# Minibinder edits against carboxylesterase YbfK

Target, carboxylesterase YbfK: MLLFCPGLICDARTFAPQTAAFPDSRAINAYGLVDSLQDMARIVIDTADREGAERFDVFGHSMGGRVALEVYRLAPERVRRLALVSTGVHSPREGEPASRAALQQVGYDKGFTALVDQWLPPMVAEPNRDKAELYEPMRQMCLEAGQDVFDANVRALLGRPEVESLLPQIDCPVLVMTGELDAWASPAQHEAIAAVIPNSELVIVPGAGHMLPLEAPGEVNAAIANWLSRPVRD

Starting binder: MTSDDIYRLAILLRQLDPGLEVFVFIRDSGARLYARAGRAVYVARLEPGGIRVTPERDPDADPADDERIARALAAALERLRR

Predicted starting complex, target first:
Amino acid sequence: MLLFCPGLICDARTFAPQTAAFPDSRAINAYGLVDSLQDMARIVIDTADREGAERFDVFGHSMGGRVALEVYRLAPERVRRLALVSTGVHSPREGEPASRAALQQVGYDKGFTALVDQWLPPMVAEPNRDKAELYEPMRQMCLEAGQDVFDANVRALLGRPEVESLLPQIDCPVLVMTGELDAWASPAQHEAIAAVIPNSELVIVPGAGHMLPLEAPGEVNAAIANWLSRPVRD
Amino acid sequence: MTSDDIYRLAILLRQLDPGLEVFVFIRDSGARLYARAGRAVYVARLEPGGIRVTPERDPDADPADDERIARALAAALERLRR
């Protein structure tokens, strides 16, 4: 079974093209108001348990990539293959709390719609913003999460544990993937992640931004098919 | 040829010889694949004229491992062209 972990104010709709292509898969629908990456990882493990999946593949997008790393930390023997997609491994940087607080304040001052309309467009590659049938469902998904979920997700991200020291210890097959045009989870950051993980593959997807599973579903599905063909340990 | 051909090559190699370690890398500068057995390594690069394969020489590599990779690559490339 393949489990998909969504990112900040996203849900299972992020992975609709992937769950359609891979029938033995489940997307985590939402974390609700859970405000730690470790407790989000327990939701993923609990989902695997309910599905009877003793061992599973886990694919994490954005914040969900950090959740997937915490799943590996909690239960490394249960993770067959790991995908780290449009994500990061660095600890909170100077200025990050202030930058996230400023965006939260947009929601308090002008409403959550204003927050999403400031936050989402830069995360989508410019040609894809103009495709209403692609962009509007992304926007509606984010709007439906609401300010309280955004705030809880920010708390989880700002409270994230150190994880860079875990990377050399990961011995399962790993896919490291991002969009060429992702300014937040850049190609250079993913090259650095792949370089320290012994059993990793690196994929930079041309012309895609941060919302990679929706912006380039064909390319992402091809990368998943390749990653799932990799032999599991033991 | 496109980056899809590198994925197809990787899948074919794993089917033909499951003991090979096969890694795919797709970057701005192009698509490539590494195939490894022991210390022996071959690199397949996607180029405008097709896939170019070169060994990465290691004097400590077992020649049998080198031949194992070369044989799998030749078979996989033949199937890819079908």

All structures and changes in binding described here were predicted by computation, and none was measured.

## Y7W and F23T

The Y7W and F23T candidate was predicted to leave the binder far less able to bind the target. In the parent, Y7 on the first helix lay against target A222, A223 and N226, while F23 on the first strand rested on target N199 and R230. The candidate could not be placed reliably on the target, and the effect of a larger ring at 7 could not be separated from that of losing the ring at 23. Neither edit was kept.

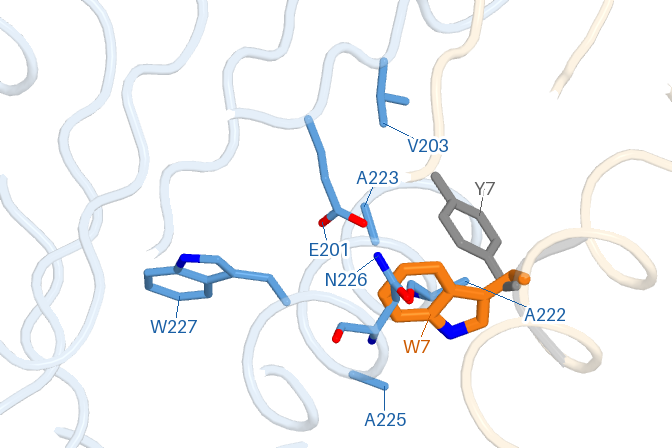
Y7W laid onto the parent's pose near target A222, A223 and N226, with the old side chain gray, the new one orange and target residues blue. These views use one predicted model apiece and draw its polar contacts as dashes; the description keeps to bonds found in a majority of the models.

## F23Y

For F23Y, the predicted call was about the same binding. Tyrosine kept an aromatic ring against target R230, although the contact with target N199 dropped away. Its added hydroxyl found no hydrogen-bond partner on the target, which may be why it brought no benefit. The parent stayed as it was.

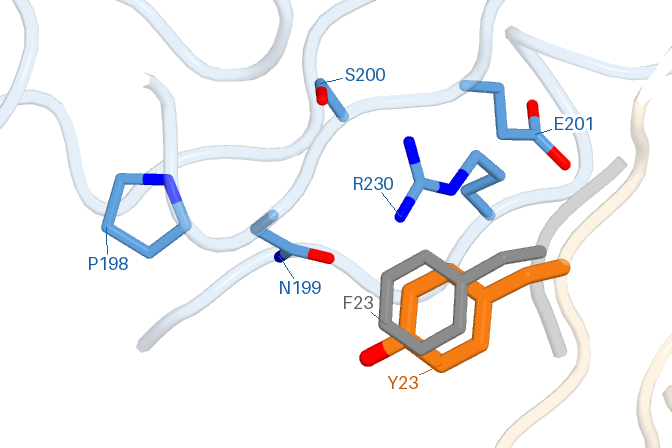
F23Y beside target N199, S200 and R230.

## R14Q and F25Y

R14Q with F25Y rendered the binder far less potent in the prediction. The parent's R14, on the first helix, formed a salt bridge with target E201 and hydrogen bonds with target N226 and S229. Its F25, on the first strand, leaned on target L202. No dependable complex emerged for the candidate. Shorter, neutral glutamine cannot make a salt bridge, a plausible cause, but F25Y may also have contributed. Both edits were dropped.

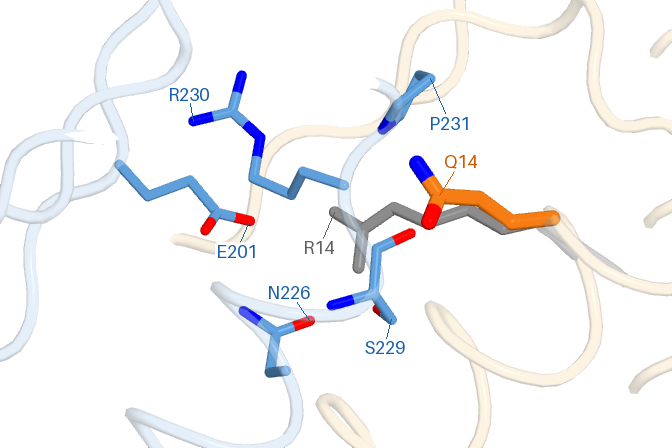
R14Q laid onto the parent's pose near target E201, N226, S229 and R230.

## I11Q

Carrying I11Q, the binder formed a predicted interaction far weaker than the parent's. Binder I11 sat between Y7 and R14 on the same helical face, touching target N226. The glutamine candidate had no trustworthy bound arrangement. A flexible polar amide probably substituted poorly for the branched hydrocarbon, even opposite a polar target residue. I11 was retained.

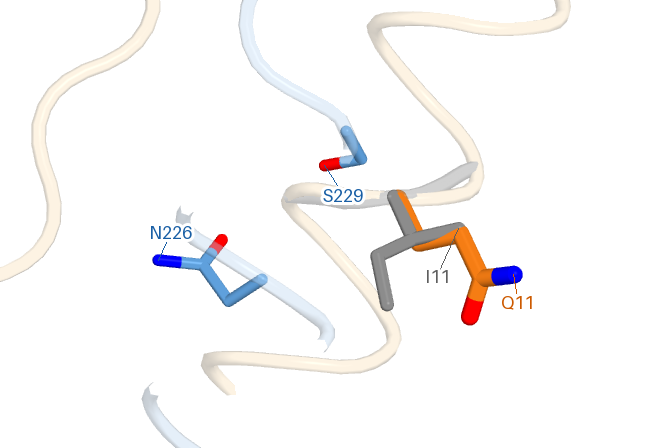
I11Q laid onto the parent's pose beside target N226 and S229.

## R14P

With R14P, the binder was predicted to grip the target far worse, and its position on the target became uncertain. Proline cannot reproduce the arginine's salt bridge to target E201 or its hydrogen bonds to target N226 and S229. It also lacks a backbone amide hydrogen, so it may have disturbed the binder's helix. The edit was discarded.

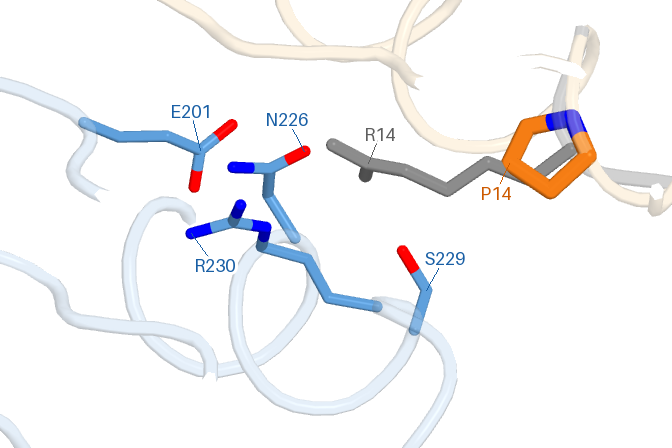
R14P laid onto the parent's pose near target E201, N226 and S229.

## F23R

Predicted binding after F23R was greatly improved. Where phenylalanine had rested on target N199 and R230, arginine made a hydrogen bond to the backbone of target S200. Further along the strand, binder R27 gained packing and a salt bridge with target E191. These polar contacts seemingly outweighed the cost of bringing a positive charge close to target R230. This candidate became the parent.

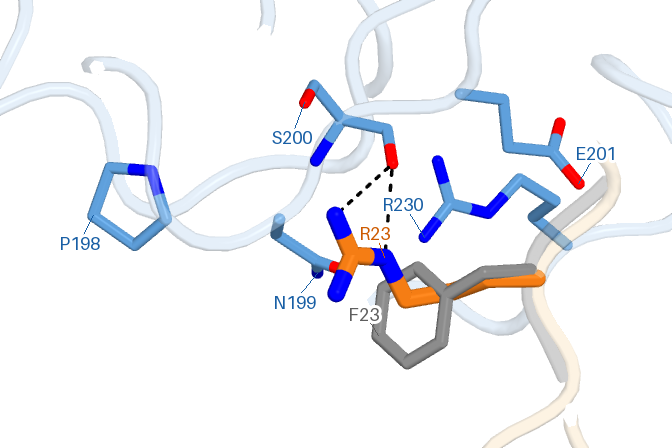
F23R with target P198, N199, S200 and R230.

## Y7W and I11H

The Y7W and I11H candidate was expected to be far less able to bind than the new parent. Binder W7 kept the tyrosine's contacts with target A222, A223 and N226 and also reached target V203. Binder H11, however, had no lasting contact to replace the isoleucine's with target N226. Binder R14 also lost its hydrogen bond to the backbone of target N226 and its packing against target R230. Either edit could have shifted the helix, and neither was kept.

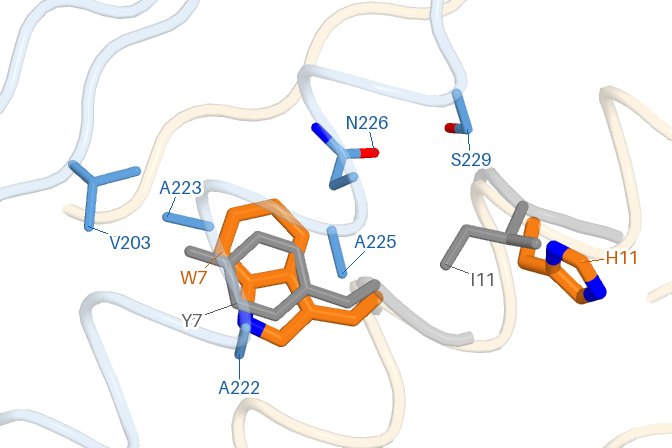
Y7W and I11H facing target V203, A222, A223 and N226.

## Y7E and V24Y

For Y7E with V24Y, the predicted call was sharply reduced binding. The parent's V24, on the first strand, used its backbone to hydrogen-bond with target E201 and L202. The candidate gave no reliable complex. Glutamate at 7 would put a charge against the methyl groups of target A222 and A223, and tyrosine at 24 might crowd the paired strands, but neither effect was isolated. The parent was unchanged.

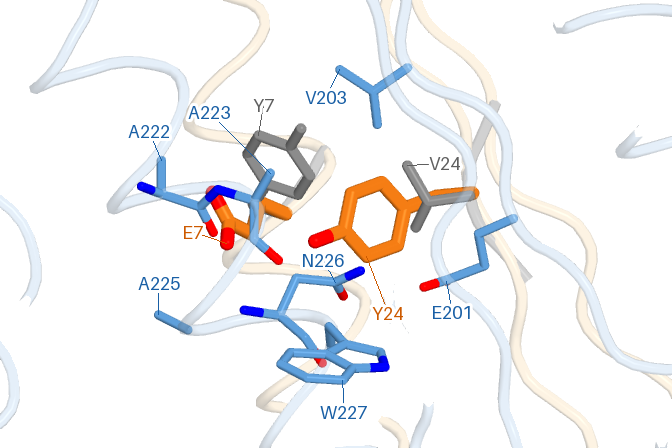
Y7E and V24Y laid onto the parent's pose near target E201, V203, A222 and A223.

## D4Q

D4Q rendered the binder neither clearly more nor less potent in the prediction. Binder D4, early in the first helix, only grazed target A222, and glutamine likewise only brushed target G218 and A222. Binder R27 lost its packing against target E191 without evident cost. Position 4 appeared too peripheral here for its charge to matter much. The edit was not adopted in this step.

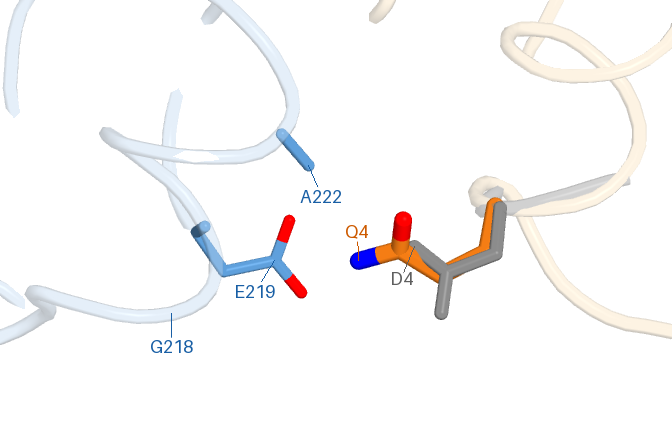
D4Q near target G218, E219 and A222.

## V22L

Carrying V22L, the binder formed a far weaker modelled interaction than the parent did. At this first-strand position, valine and leucine both made only glancing contact with target E201 and R230. The losses lay elsewhere: binder I11 came off target N226, and binder R14 lost its hydrogen bond to that residue's backbone. Binder R23 no longer sat near the like charge of target R230, but this did not compensate. Leucine may have altered how the binder's helix sat against its own strand. V22 stayed.

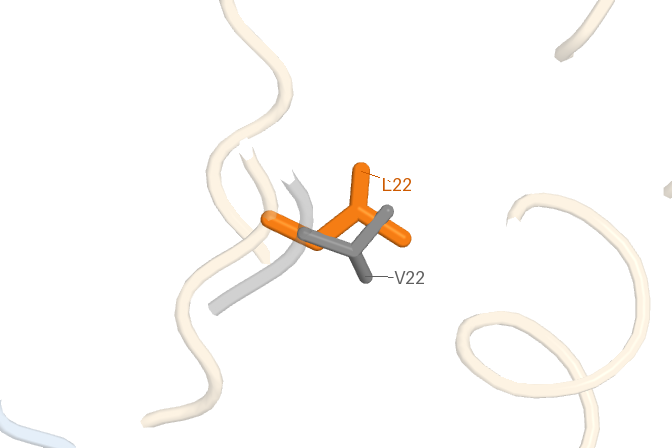
V22L, with no target residue close enough to be drawn.

## I26D

With I26D, the binder's predicted grip was far worse. Binder I26 paired its backbone with target L202 and I204, strand to strand, and laid its side chain on target V203. No credible placement was found for the aspartate candidate. Aspartate is charged and a poor strand former, so it probably compromised both the hydrophobic contact and the pairing. I26 was retained.

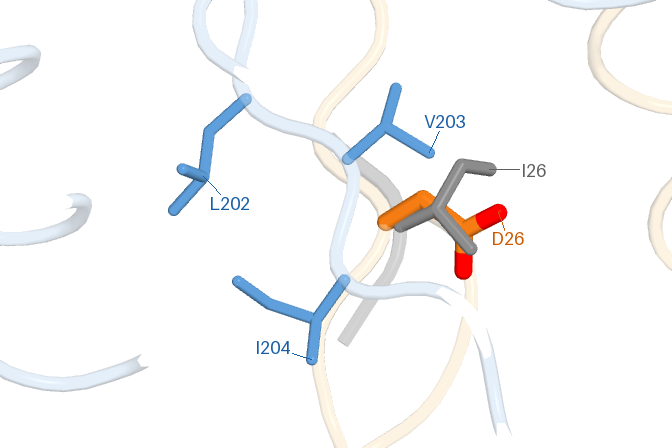
I26D laid onto the parent's pose alongside target L202, V203 and I204.

## A10G and I11V

Computed binding after A10G and I11V was greatly reduced. Binder A10 had lightly touched target N226, whereas glycine held no persistent contact. Valine at 11 gave up the isoleucine's packing against target N226 and merely skimmed target S229. Binder R27 also stopped packing against target E191. Both edits trimmed the same helix, and glycine may have loosened it, so their shares of the loss were unclear. Neither was carried forward.

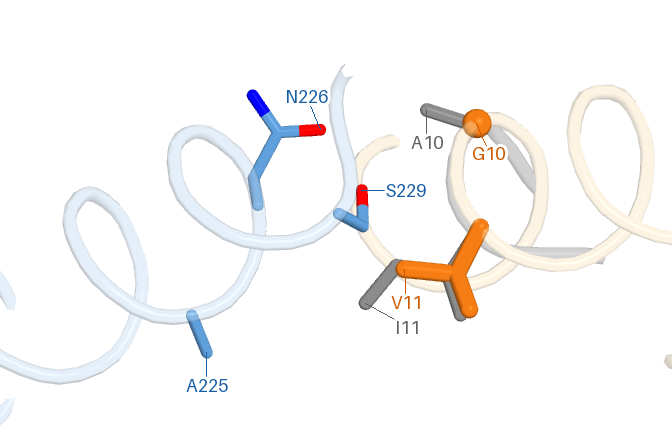
A10G and I11V opposite target A225, N226 and S229.

## R14P and R23W

The R14P and R23W candidate was predicted to leave the binder far less able to bind. It removed the arginines that had bonded to target E201, N226 and S229 from the helix and to target S200 from the strand, and no convincing complex resulted. R14P alone had already been very damaging in the starting design, so this said little about tryptophan at 23. The parent stood.

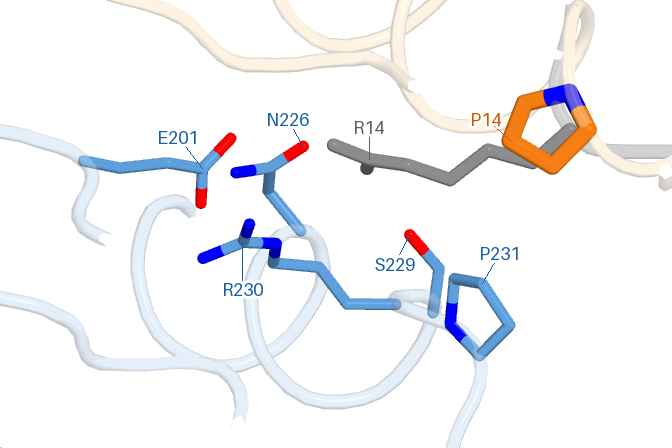
R14P laid onto the parent's pose among target E201, N226, S229 and R230.

## R14A and I26V

For R14A with I26V, the predicted call was a large drop in binding. The bound arrangement was too uncertain to read new contacts from. Alanine suits a helix but cannot reach target E201 or supply the arginine's hydrogen bonds, while valine suits a strand but offers less surface to target V203. Losing the arginine was a likely contributor, though I26V was never tested alone. Both edits were dropped.

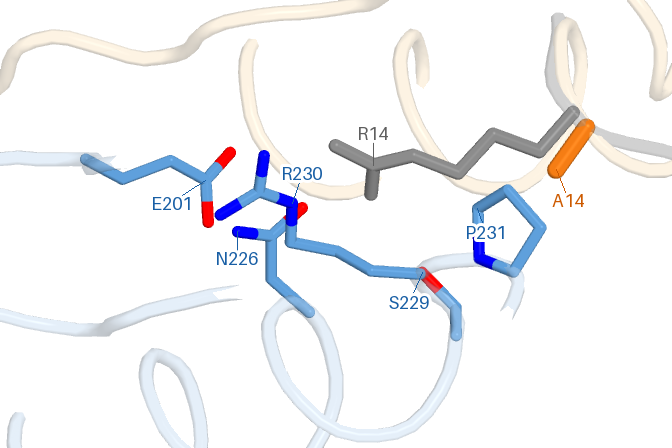
R14A laid onto the parent's pose near target E201, N226, S229 and R230.

## Y7H

Y7H rendered the binder more potent in the prediction. Histidine preserved the tyrosine's packing against target A222, A223 and N226 and added a hydrogen bond to N226. One helical turn along, binder I11 gained contact with target A225. The smaller ring, whose nitrogens can donate or accept hydrogen bonds, may have let the helices fit more closely while engaging the asparagine. This candidate, carrying F23R and Y7H, became the parent.

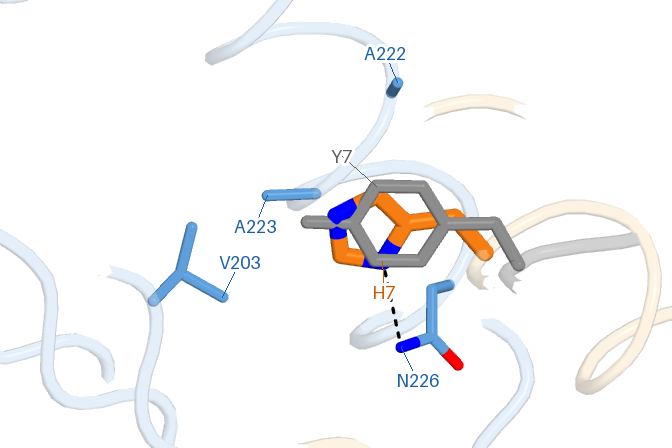
Y7H against target A222, A223 and N226.

## D4Q and A37L

Carrying D4Q and A37L, the binder formed a predicted interaction stronger than the parent's. The contacts did not explain why. Binder residue 4 lay against target A222 before and after, and binder residue 37, on the second strand, had no stable target contact in either form. D4Q alone had made little difference, hinting that leucine helped within the binder's own fold, but that test used an earlier parent and could not settle the credit. Both edits were carried forward.

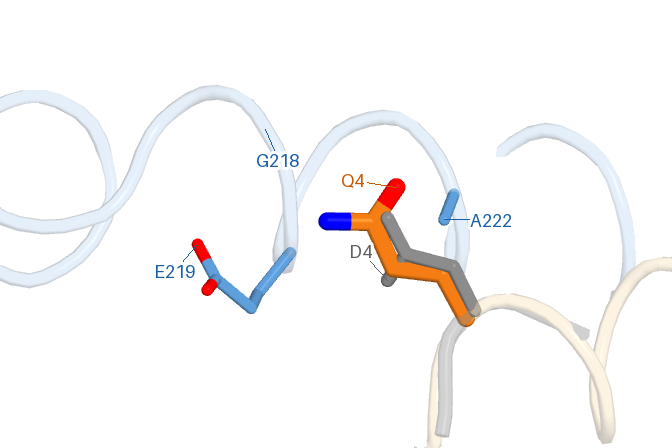
D4Q beside target G218, E219 and A222.

## R14L

With R14L, the binder was predicted to grip the target far worse, and no well-defined complex remained. Leucine is favorable in helices and offers hydrophobic bulk, but it cannot form the salt bridge to target E201 or the hydrogen bonds to target N226 and S229. As a lone edit, it suggested that the arginine's polar contacts mattered beyond simply keeping the helix intact. R14 was retained.

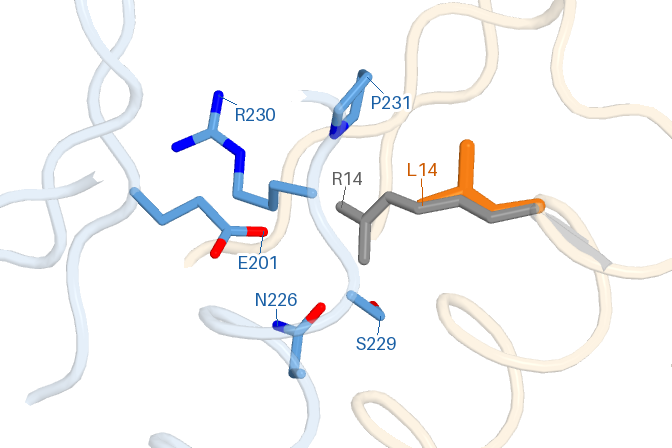
R14L laid onto the parent's pose near target E201, N226, S229 and R230.

## D4Q, Y7H, F23R and A37L together

The best design overall combined D4Q, Y7H, F23R and A37L. It was predicted to bind far better than the starting binder, and its interface was modelled with confidence.

Final binder: MTSQDIHRLAILLRQLDPGLEVRVFIRDSGARLYARLGRAVYVARLEPGGIRVTPERDPDADPADDERIARALAAALERLRR

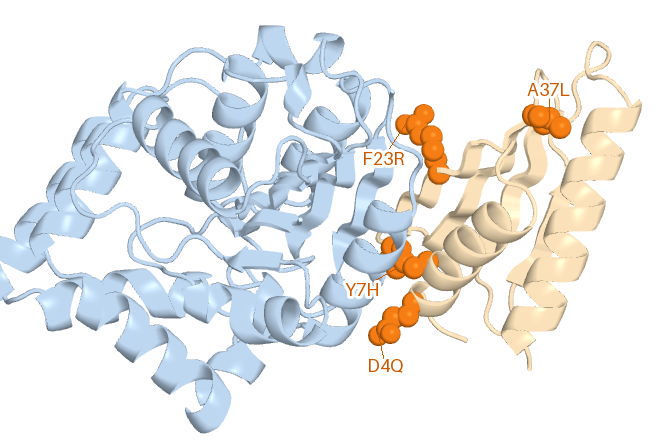
The whole final complex, with the target pale blue, the binder pale orange and side chains that differ from the start as orange spheres.

## What the predictions favored

The predictions favored a binder that set its first helix against the target helix around A222 to S229 and paired its first strand with target E201 to I204. On the binder's helix, they favored a compact, hydrogen-bonding ring at 7, hydrophobic isoleucine at 11 and arginine at 14. All three met target N226, and the arginine also reached target E201.

On the binder's strand, arginine was preferred at 23, where it bonded to the backbone of target P198 and S200 in the final model. Binder V24 and I26 supplied the backbone pairing, binder F25 and I26 covered target L202 and V203 with hydrophobic side chains, and binder R27 formed a salt bridge with target E191. Binder Q4 and L37 were favored as a pair, for unclear reasons.

The single edits to avoid in the binder were proline or leucine at 14, glutamine at 11, aspartate at 26 and leucine at 22, even though that last position hardly met the target. Tryptophan or glutamate at 7 and histidine or valine at 11 also appeared in candidates with much weaker predicted binding, but only alongside other edits, so the case against each was less certain.